# A nanobody on the helices of a B12-binding N-terminal domain

The starting design is a 125-residue nanobody that lays its CDR3 across a helical face of the target, a B12-binding N-terminal domain-containing protein from Alkalibaculum.

Target sequence: MIDYEGFSKALGKLHEEEALRLAHEFINSDPNEEEEKLFMKAAQNGIDTVAEQFEMRKYSVGELIYAKEILSQIMDMILPKMHAVES

Starting nanobody: QVQLVESGGGSVQAGGSLRLSCAASGYTSSIKQMGWFRQAPGKEREGVAALATGDGSTYYADSVKGRFTVSLDNAKNTVYLQMNSLKPEDTALYYCAAAHVVVRGSLREGLFSYWGQGTQVTVSA

Here is the predicted structure of the unmutated complex.
């Protein structure tokens, strides 16, 4: 079972190693298109948390950039193996 | 992973119009938001307009609302910025940017992963 909530939480807290580990487990589970959509939604939810923390001044611009860098690494890992996104 | 190329910049008199284009290539289906930013000499780069690729929803900076329109041609993977009623204050280097996520309510430069080289817009009084 893909841990969507765990991934979203790790990304929102900027727990890089855990977020990368969960993304790796996701893509190696040979996900179907629905599971891919759910994973991308979990990524969005994690980033929504980062944005909220920035608005509350608990995170700075540095944390936004770090979150984007974590997400970029994840996309580099998973996009070559995913089905057509939005198909 | 994604390359962005802007075009359409130039010089225009105040009150005039310009249309900017930004062509995207690569893993474009993974892009959830595209936007425009600008940087005037001596100023920090600021968000201008953005569009969510999924539902087409848009966001505009207050300074351009009603004058600028962002739109997307999915078939060409190209986002446009129609700039009407241009003012000298709109003079800047305009950048196209793309993100893997949508953040509504404001443009957050730090969440955009891909950037073009920019296209110059100059508005004469």
């Amino acid at each position: 079972m893909i841990d969507y909530e765990g991934f979203s939480k790790a990304l929102g807290k900027l727990h890089e190693e855990e977020a990368l580990r969960l993304a790796h487990e996701f893509i190696n589970s040979d996900p179907n298109e629905e599971e891919e959509k759910l994973f991308m939604k979990a990524a969005q939810n994690g980033i929504d948390t980062v944005a909220e923390q920035f608005e509350m001044r608990k995170y700075s611009v540095g944390e936004l950039i770090y979150a984007k860098e974590i997400l970029s690494q994840i996309m580099d890992m998973i996009l070559p193996k995913m089905h057509a996104v939005e198909s | 992973q994604v390359q962005l190329v802007e075009s359409g910049g130039g010089s225009v008199q105040a009150g005039g119009s310009l249309r900017l284009s930004c062509a995207a290539s690569g893993y474009t289906s993974s892009i959830k938001q595209m936007g425009w930013f600008r940087q005037a000499p001596g100023k920090e780069r600021e968000g201008v307009a953005a569009l969510a690729t999924g539902d087409g929803s848009t966001y505009y900076a207050d300074s351009v609302k009603g004058r600028f329109t962002v739109s997307l041609d999915n078939a060409k993977n190209t986002v446009y910025l129609q700039m009407n009623s241009l003012k000298p204050e709109d003079t800047a280097l305009y950048y196209c940017a793309a993100a893997h996520v949508v953040v509504r309510g404001s443009l957050r430069e730090g969440l955009f992963s891909y950037w073009g080289q920019g296209t110059q817009v100059t508005v004469s009084a």

All structures and outcomes here come from computation, with no experiment behind them. Numbering runs sequentially along each chain rather than by an antibody scheme. Every residue mentioned between 43 and 86 is the target's, and the rest are the nanobody's.

In CDR3, Val101 rests on Gln44, Ile47 and Leu71, Leu111 on Ile47 and Leu64, Arg108 on Phe54 and Leu64, and His100 on Met75. The Val102 backbone hydrogen-bonds to Gln44, and Ser113 to Ser72. In CDR1, Tyr27 and Ser30 meet Leu79 and Ser29 meets Val85, while framework Gln1 lies against Asp76. Each design is built on and compared with the baseline, the best design up to that point.

## CDR3 beside Gln44

Lys32→Asn/Val102→Pro is predicted to be very harmful. Lys32, in CDR1, has no stable partner, whereas Val102 supplies the backbone hydrogen bond to Gln44. Proline lacks an amide hydrogen and constrains the loop, which could disturb that bond, but the mutant has no reliable pose to inspect.

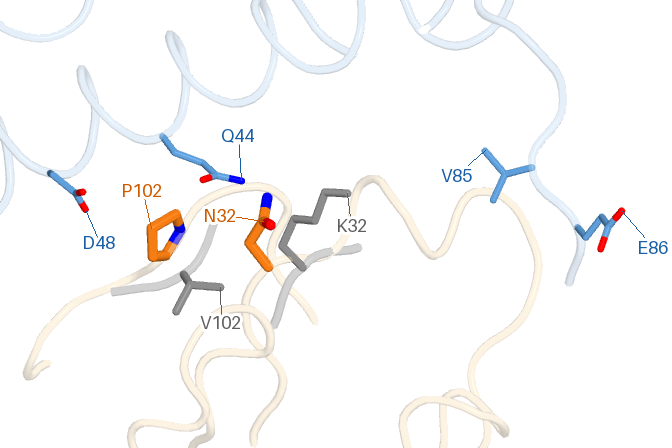
Val102→Pro/Lys32→Asn with the target's Gln44, Asp48, Val85 and Glu86; old side chains are gray, new ones orange and target residues blue. Throughout, dashed lines are the polar contacts of just the one model drawn; only those that persist from model to model count as bonds in the text.

Val102→Pro/Arg108→Ser is expected to hurt badly. The same proline now comes with a serine probably too short to cover Phe54 and Leu64 as arginine does. The placement is again uncertain.

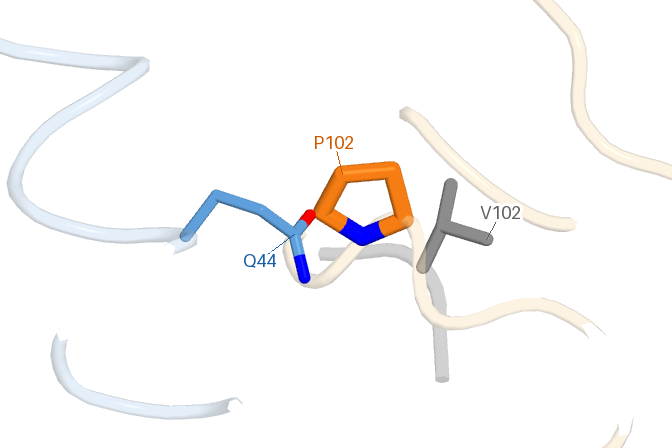
Val102→Pro laid onto the baseline pose, with Gln44.

Lys32→Asn/Phe112→Ile is predicted to be harmless, with no real gain either. Asn32 grazes Gln44, and Ile112 only brushes Lys68, as phenylalanine did. Val103 picks up Ala51 while the Ser113 bond to Ser72 disappears. The baseline stays, but tolerance of Asn32 here points to proline as the first design's problem.

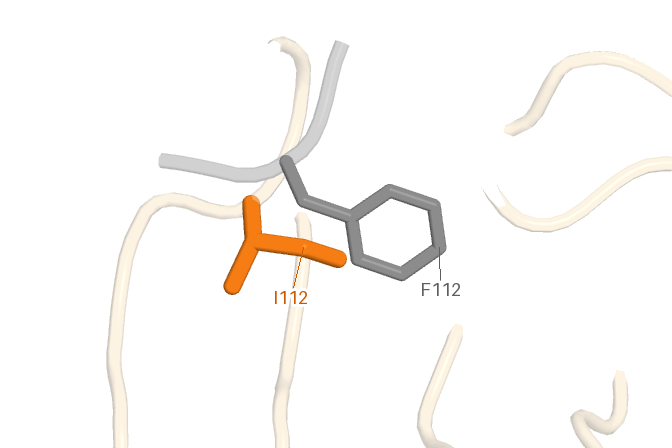
Phe112→Ile, with no target residue near enough to draw.

Met34→Ile/Val102→Pro is expected to hurt. Met34, in CDR1, makes no lasting contact, and the complex is poorly defined. Proline has now fared poorly with different partners, suggesting that the backbone facing Gln44 does not accommodate it.

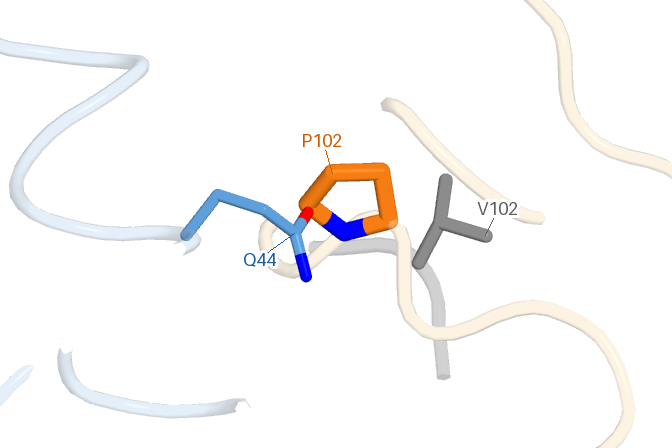
Val102→Pro superimposed on the baseline pose, beside Gln44.

## The hydrophobic patch at Ile47, Leu64 and Leu71

Val101→Arg/Gly110→Ser is predicted to do considerable harm. Val101 sits against Ile47 and Leu71, while Gly110 only skims Leu64, Ile65 and Lys68. No dependable pose emerges. A long, charged side chain in valine's greasy niche seems the likelier cause, though the serine is not tested separately.

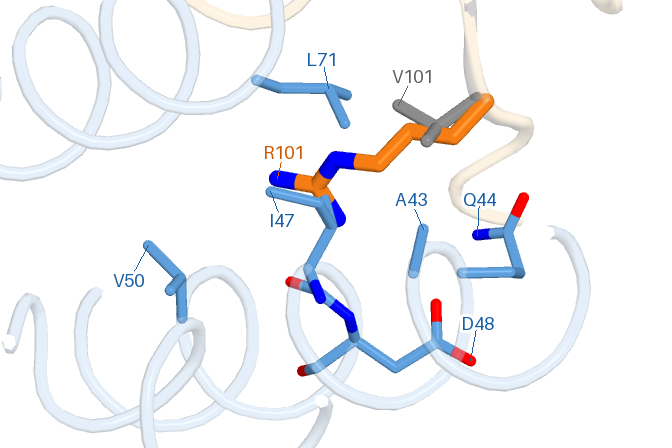
Val101→Arg laid onto the baseline pose, with Gln44, Ile47, Asp48 and Leu71.

For Leu111→Ser/Ser113→His, the prediction is very harmful. Serine offers little to replace leucine's cover of Ile47 and Leu64, and histidine puts a ring where a small hydroxyl meets Ser72. Either could explain why the nanobody finds no clear position.

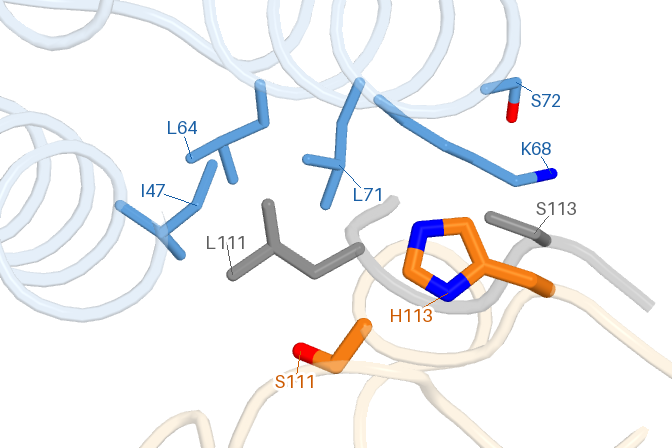
Ser113→His/Leu111→Ser with Ile47, Leu64, Lys68, Leu71 and Ser72.

Gly110→Asn/Ser113→Trp is expected to hurt. Asparagine brings a polar amide toward Leu64 and Ile65, and tryptophan may be awkwardly large beside Ser72. With the docking uncertain, neither can be singled out.

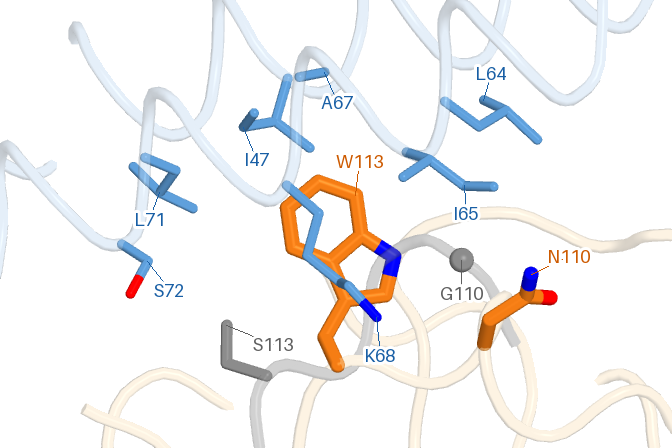
Ser113→Trp/Gly110→Asn with Leu64, Ile65, Lys68 and Ser72.

Tyr27→Asn/Leu111→Tyr is predicted to be strongly harmful. CDR1 gives up the ring that lies on Leu79, while CDR3 must fit a ring where leucine meets Ile47 and Leu64. The pose is unreliable, plausibly because both hydrophobic contacts change together.

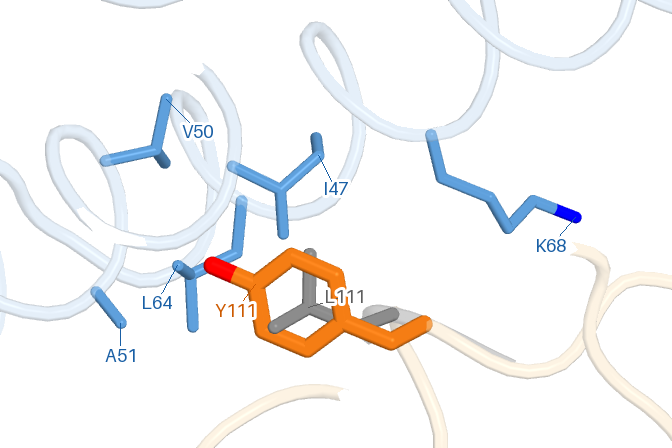
Leu111→Tyr with Ile47, Val50, Ala51, Leu64 and Lys68.

Val101→Trp/Leu111→Glu should hurt severely, according to the prediction. Both original residues touch Ile47. Tryptophan may overfill valine's space, and a carboxylate is costly to bury against aliphatic side chains, though there is no trustworthy pose to confirm either.

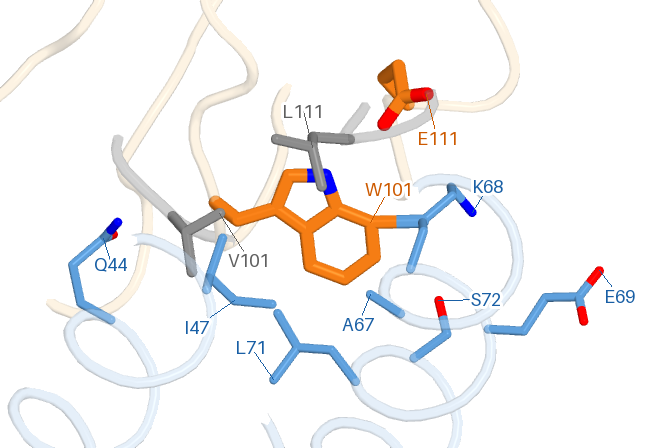
Val101→Trp/Leu111→Glu with Gln44, Ile47, Lys68 and Leu71.

## From Phe54 across to Ser72 and Leu79

Arg108→Lys/Ser113→Val is predicted to be harmful. Lysine keeps the charge but lacks arginine's flat guanidinium for covering Phe54 and Leu64, and valine has no hydroxyl to offer Ser72. The resulting arrangement is too uncertain to separate these effects.

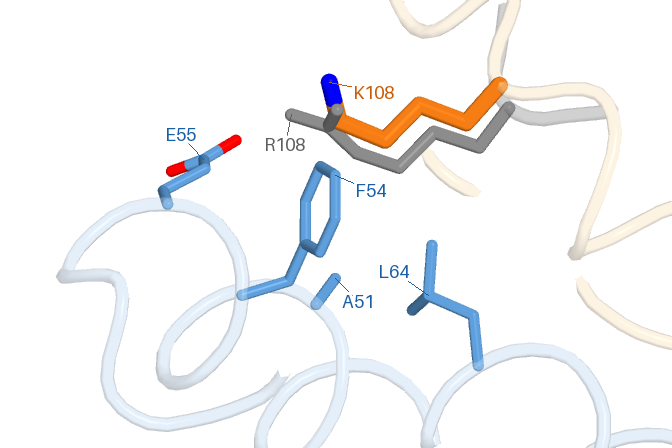
Arg108→Lys laid onto the baseline pose, with Ala51, Phe54, Glu55 and Leu64.

Tyr27→Asn/Leu111→Val is expected to hurt a great deal and gives no settled pose. Valine stays hydrophobic but may fall short of Ile47 and Leu64. Since Asn27 again removes the ring on Leu79, the loss cannot be pinned on position 111.

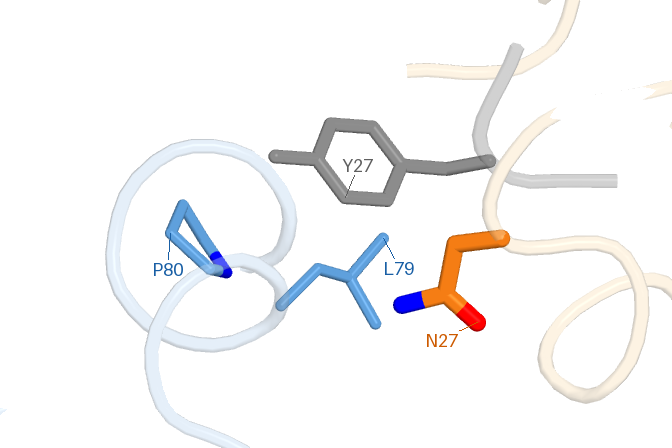
Tyr27→Asn with Leu79 and Pro80.

With Val101→Ala/Val102→Arg, the predicted harm is large. Alanine would leave less surface against Ile47 and Leu71, and arginine adds bulk and charge at the residue whose backbone meets Gln44. The complex is unresolved. Larger and smaller replacements for Val101 have both done poorly, always alongside another mutation.

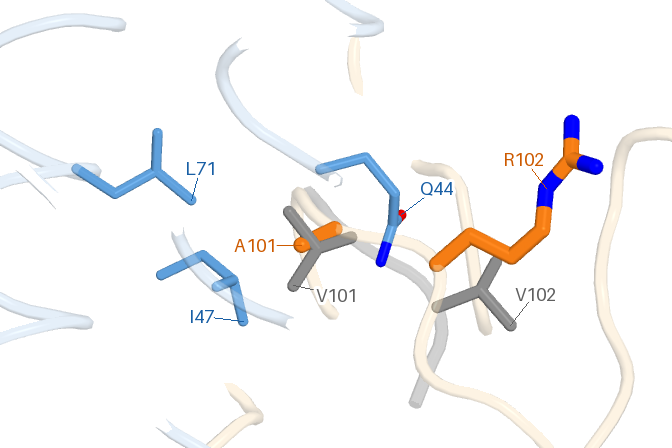
Val101→Ala/Val102→Arg superimposed on the baseline pose, with Gln44, Ile47 and Leu71.

Leu111→Ile/Ser113→Glu is expected to hurt. Isoleucine branches closer to the backbone and may fit Ile47 and Leu64 less well, while glutamate at the Ser72 contact brings negative charge near Asp76. Both explanations are tentative, as the binder cannot be placed reliably.

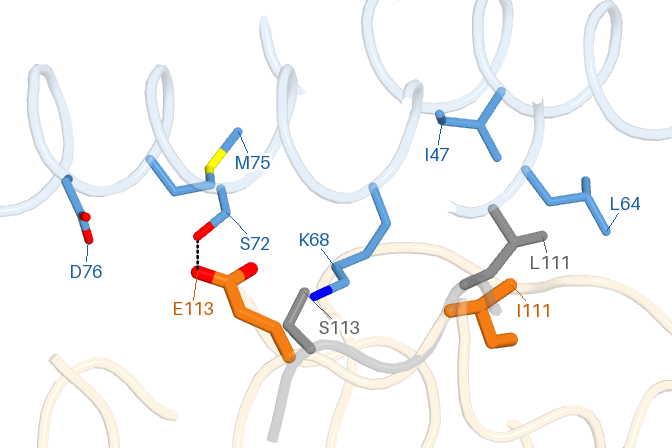
Ser113→Glu/Leu111→Ile with Ile47, Leu64, Ser72 and Asp76.

Arg108→Lys/Ser113→Arg is predicted to be harmful. Here the pose is interpretable: Lys108 keeps Phe54 but lets go of Leu64, while Arg113 lies against Ser72, hydrogen-bonds to it and forms a salt bridge with Asp76. The new polar contacts may not make up for uncovering Leu64.

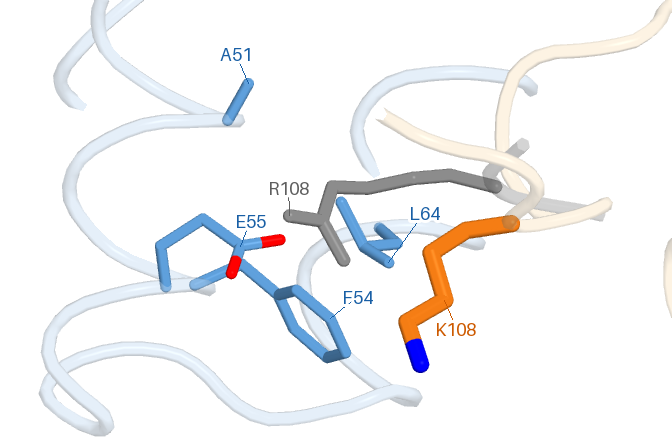
Arg108→Lys with Ala51, Phe54, Glu55 and Leu64.

## CDR3 along Leu64 and Met75

Arg108→Gln/Gly110→Arg is predicted to be very helpful. Gln108 retains Phe54 and Leu64 and adds a hydrogen bond to Glu55. Arg110 lies on Val61 and Leu64, where glycine made only glancing contact. Better coverage around Leu64 is a plausible reason, though the mutations share the credit, and the gain comes despite loss of the Ser113 bond to Ser72. This pair becomes the baseline.

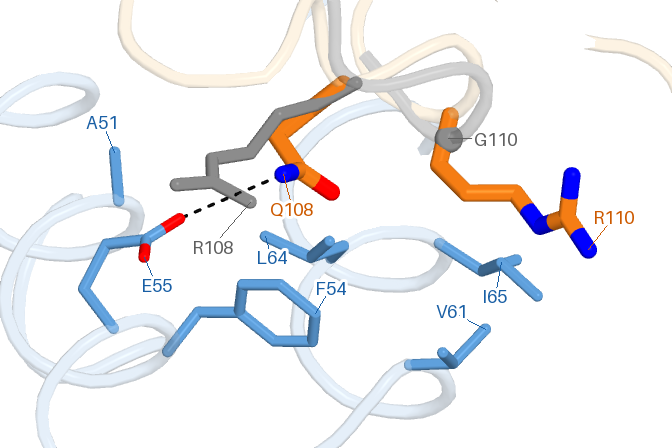
Arg108→Gln/Gly110→Arg with Phe54, Glu55, Val61 and Leu64.

Val102→Ile/Phe112→Val is expected to hurt badly. The nanobody shifts: Ile102 loses the backbone bond to Gln44 and merely grazes Leu64, while Val112 stays marginal at Lys68. Val101 leaves Gln44 for Leu64 and Lys68, His100 trades Met75 for Leu71, and Ser30 comes off Leu79. These modest substitutions seem to put the loop out of register, though the contacts do not reveal which is responsible.

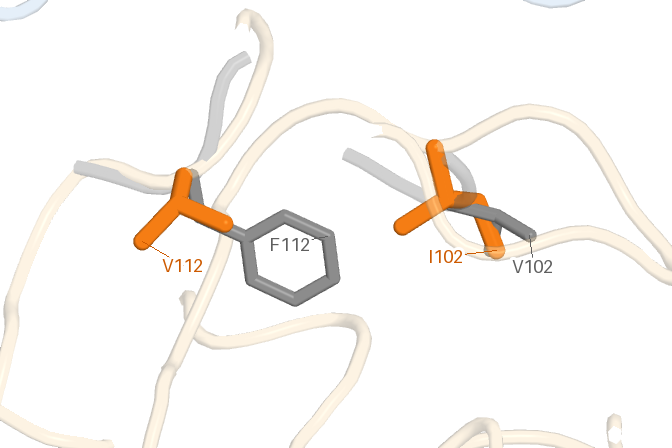
Val102→Ile/Phe112→Val with the old binder laid onto the new pose, and no target residue near enough to draw.

Arg110→Ala/Phe112→Tyr is expected to help. Ala110 keeps Leu64 but not Val61, and Tyr112 only brushes Lys68, like phenylalanine. Gln108 comes away from Phe54, while the Gln1 contact with Asp76 and the Ser113 bond to Ser72 return. A methyl group apparently suffices against Leu64, although the local contacts do not clearly explain the gain. Both mutations are carried forward.

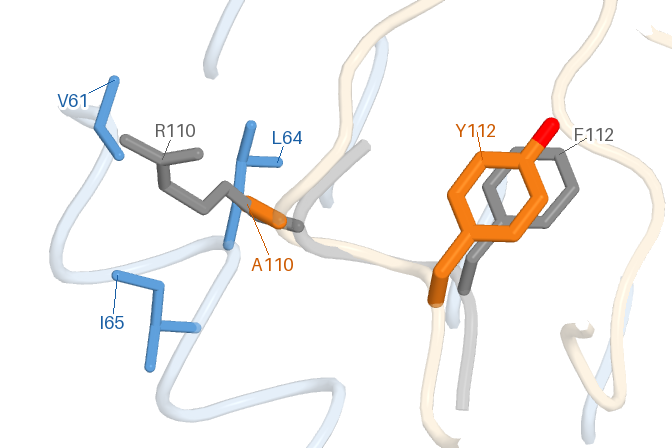
Arg110→Ala/Phe112→Tyr with Val61, Leu64 and Ile65.

Lys32→Gln/His100→Trp is predicted to be helpful. Position 32 has no stable partner before or after. Where histidine touched Met75, Trp100 spans Leu71, Met75 and Leu79, a hydrophobic strip well suited to an indole. That is the likelier source of the gain, which comes even as Gln1 leaves Asp76, Tyr27 leaves Pro80 and Ser29 loses a hydrogen bond to the Ala84 backbone. The baseline takes on both mutations.

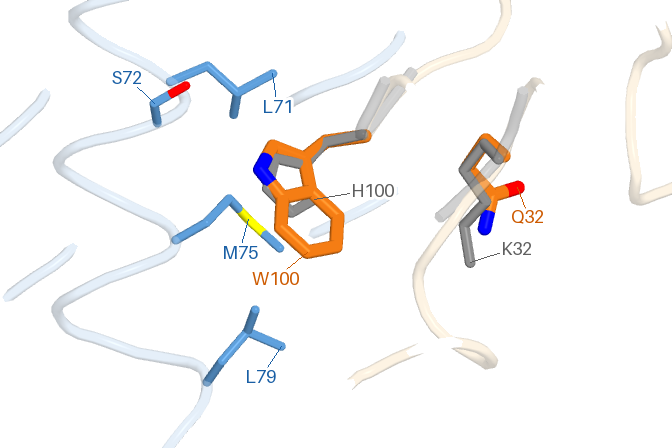
His100→Trp/Lys32→Gln with Leu71, Ser72, Met75 and Leu79.

Gln108→Glu/Ala110→Trp is predicted to be very harmful. Glu108 gives up Leu64 and finds no steady partner, perhaps repelled by Glu55. Trp110 reaches Ile47 as well as Leu64, but Leu111 loses both, so the indole appears to displace its neighbor. In CDR1, Tyr27 exchanges Val85 for Pro80. The baseline is unchanged.

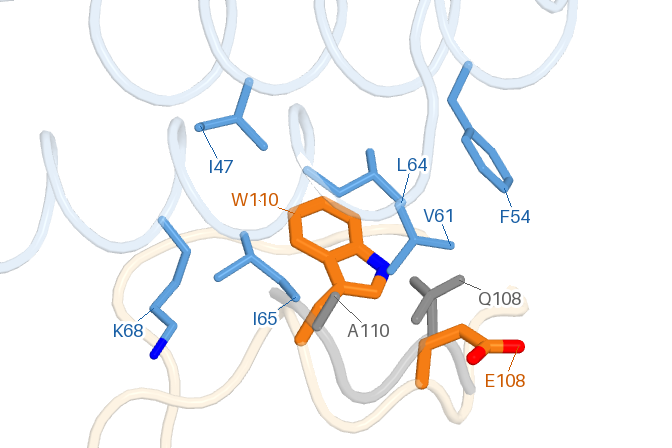
Ala110→Trp/Gln108→Glu with Ile47, Phe54, Val61 and Leu64.

## What the helical face wants

The best design carries Lys32→Gln/His100→Trp/Arg108→Gln/Gly110→Ala/Phe112→Tyr. It is predicted to be far better than the start, with a confidently modelled interface.

Final nanobody: QVQLVESGGGSVQAGGSLRLSCAASGYTSSIQQMGWFRQAPGKEREGVAALATGDGSTYYADSVKGRFTVSLDNAKNTVYLQMNSLKPEDTALYYCAAAWVVVRGSLQEALYSYWGQGTQVTVSA

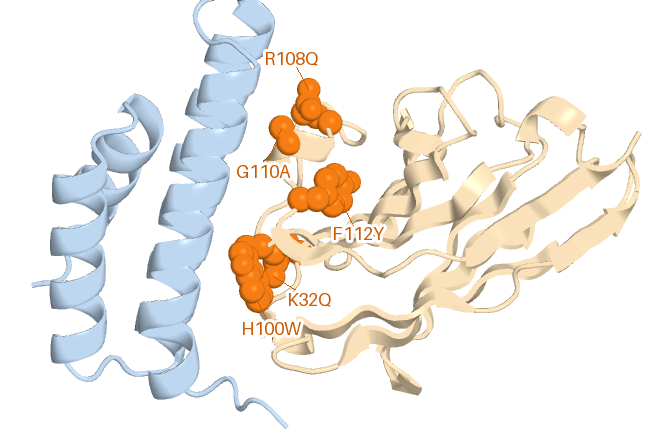
The whole final complex, target pale blue and nanobody pale orange, with side chains that differ from the start as orange spheres.

The predictions favor well-fitted hydrophobic cover from CDR3. That means a large aromatic at 100 across the target's Leu71, Met75 and Leu79, valine at 101 on Ile47 and Leu71, and leucine at 111 on Ile47 and Leu64. Around Leu64 they favor neutral glutamine at 108 and small alanine at 110, although arginine also fits there. Tyr27 extends the interface from CDR1 over Leu79, Val85 and Glu86.

Polar contacts border this core. Val102 keeps its backbone bond to Gln44, and the unmutated Arg104 lies along Ala51, Glu52 and Glu55, forming a salt bridge with the last. Serine remains the preferred residue at 113, although its bond to Ser72 can lapse without a predicted penalty. Positions 32 and 112 make little direct contact.

The predictions argue against proline at 102, charge or changes of size at 101 and 111, losing the ring at 27, lysine or glutamate at 108, and bulk at 110 that displaces Leu111. Because every mutation came in a pair, these preferences are inferences, and added contacts seem most useful when they leave the existing hydrophobic core in place.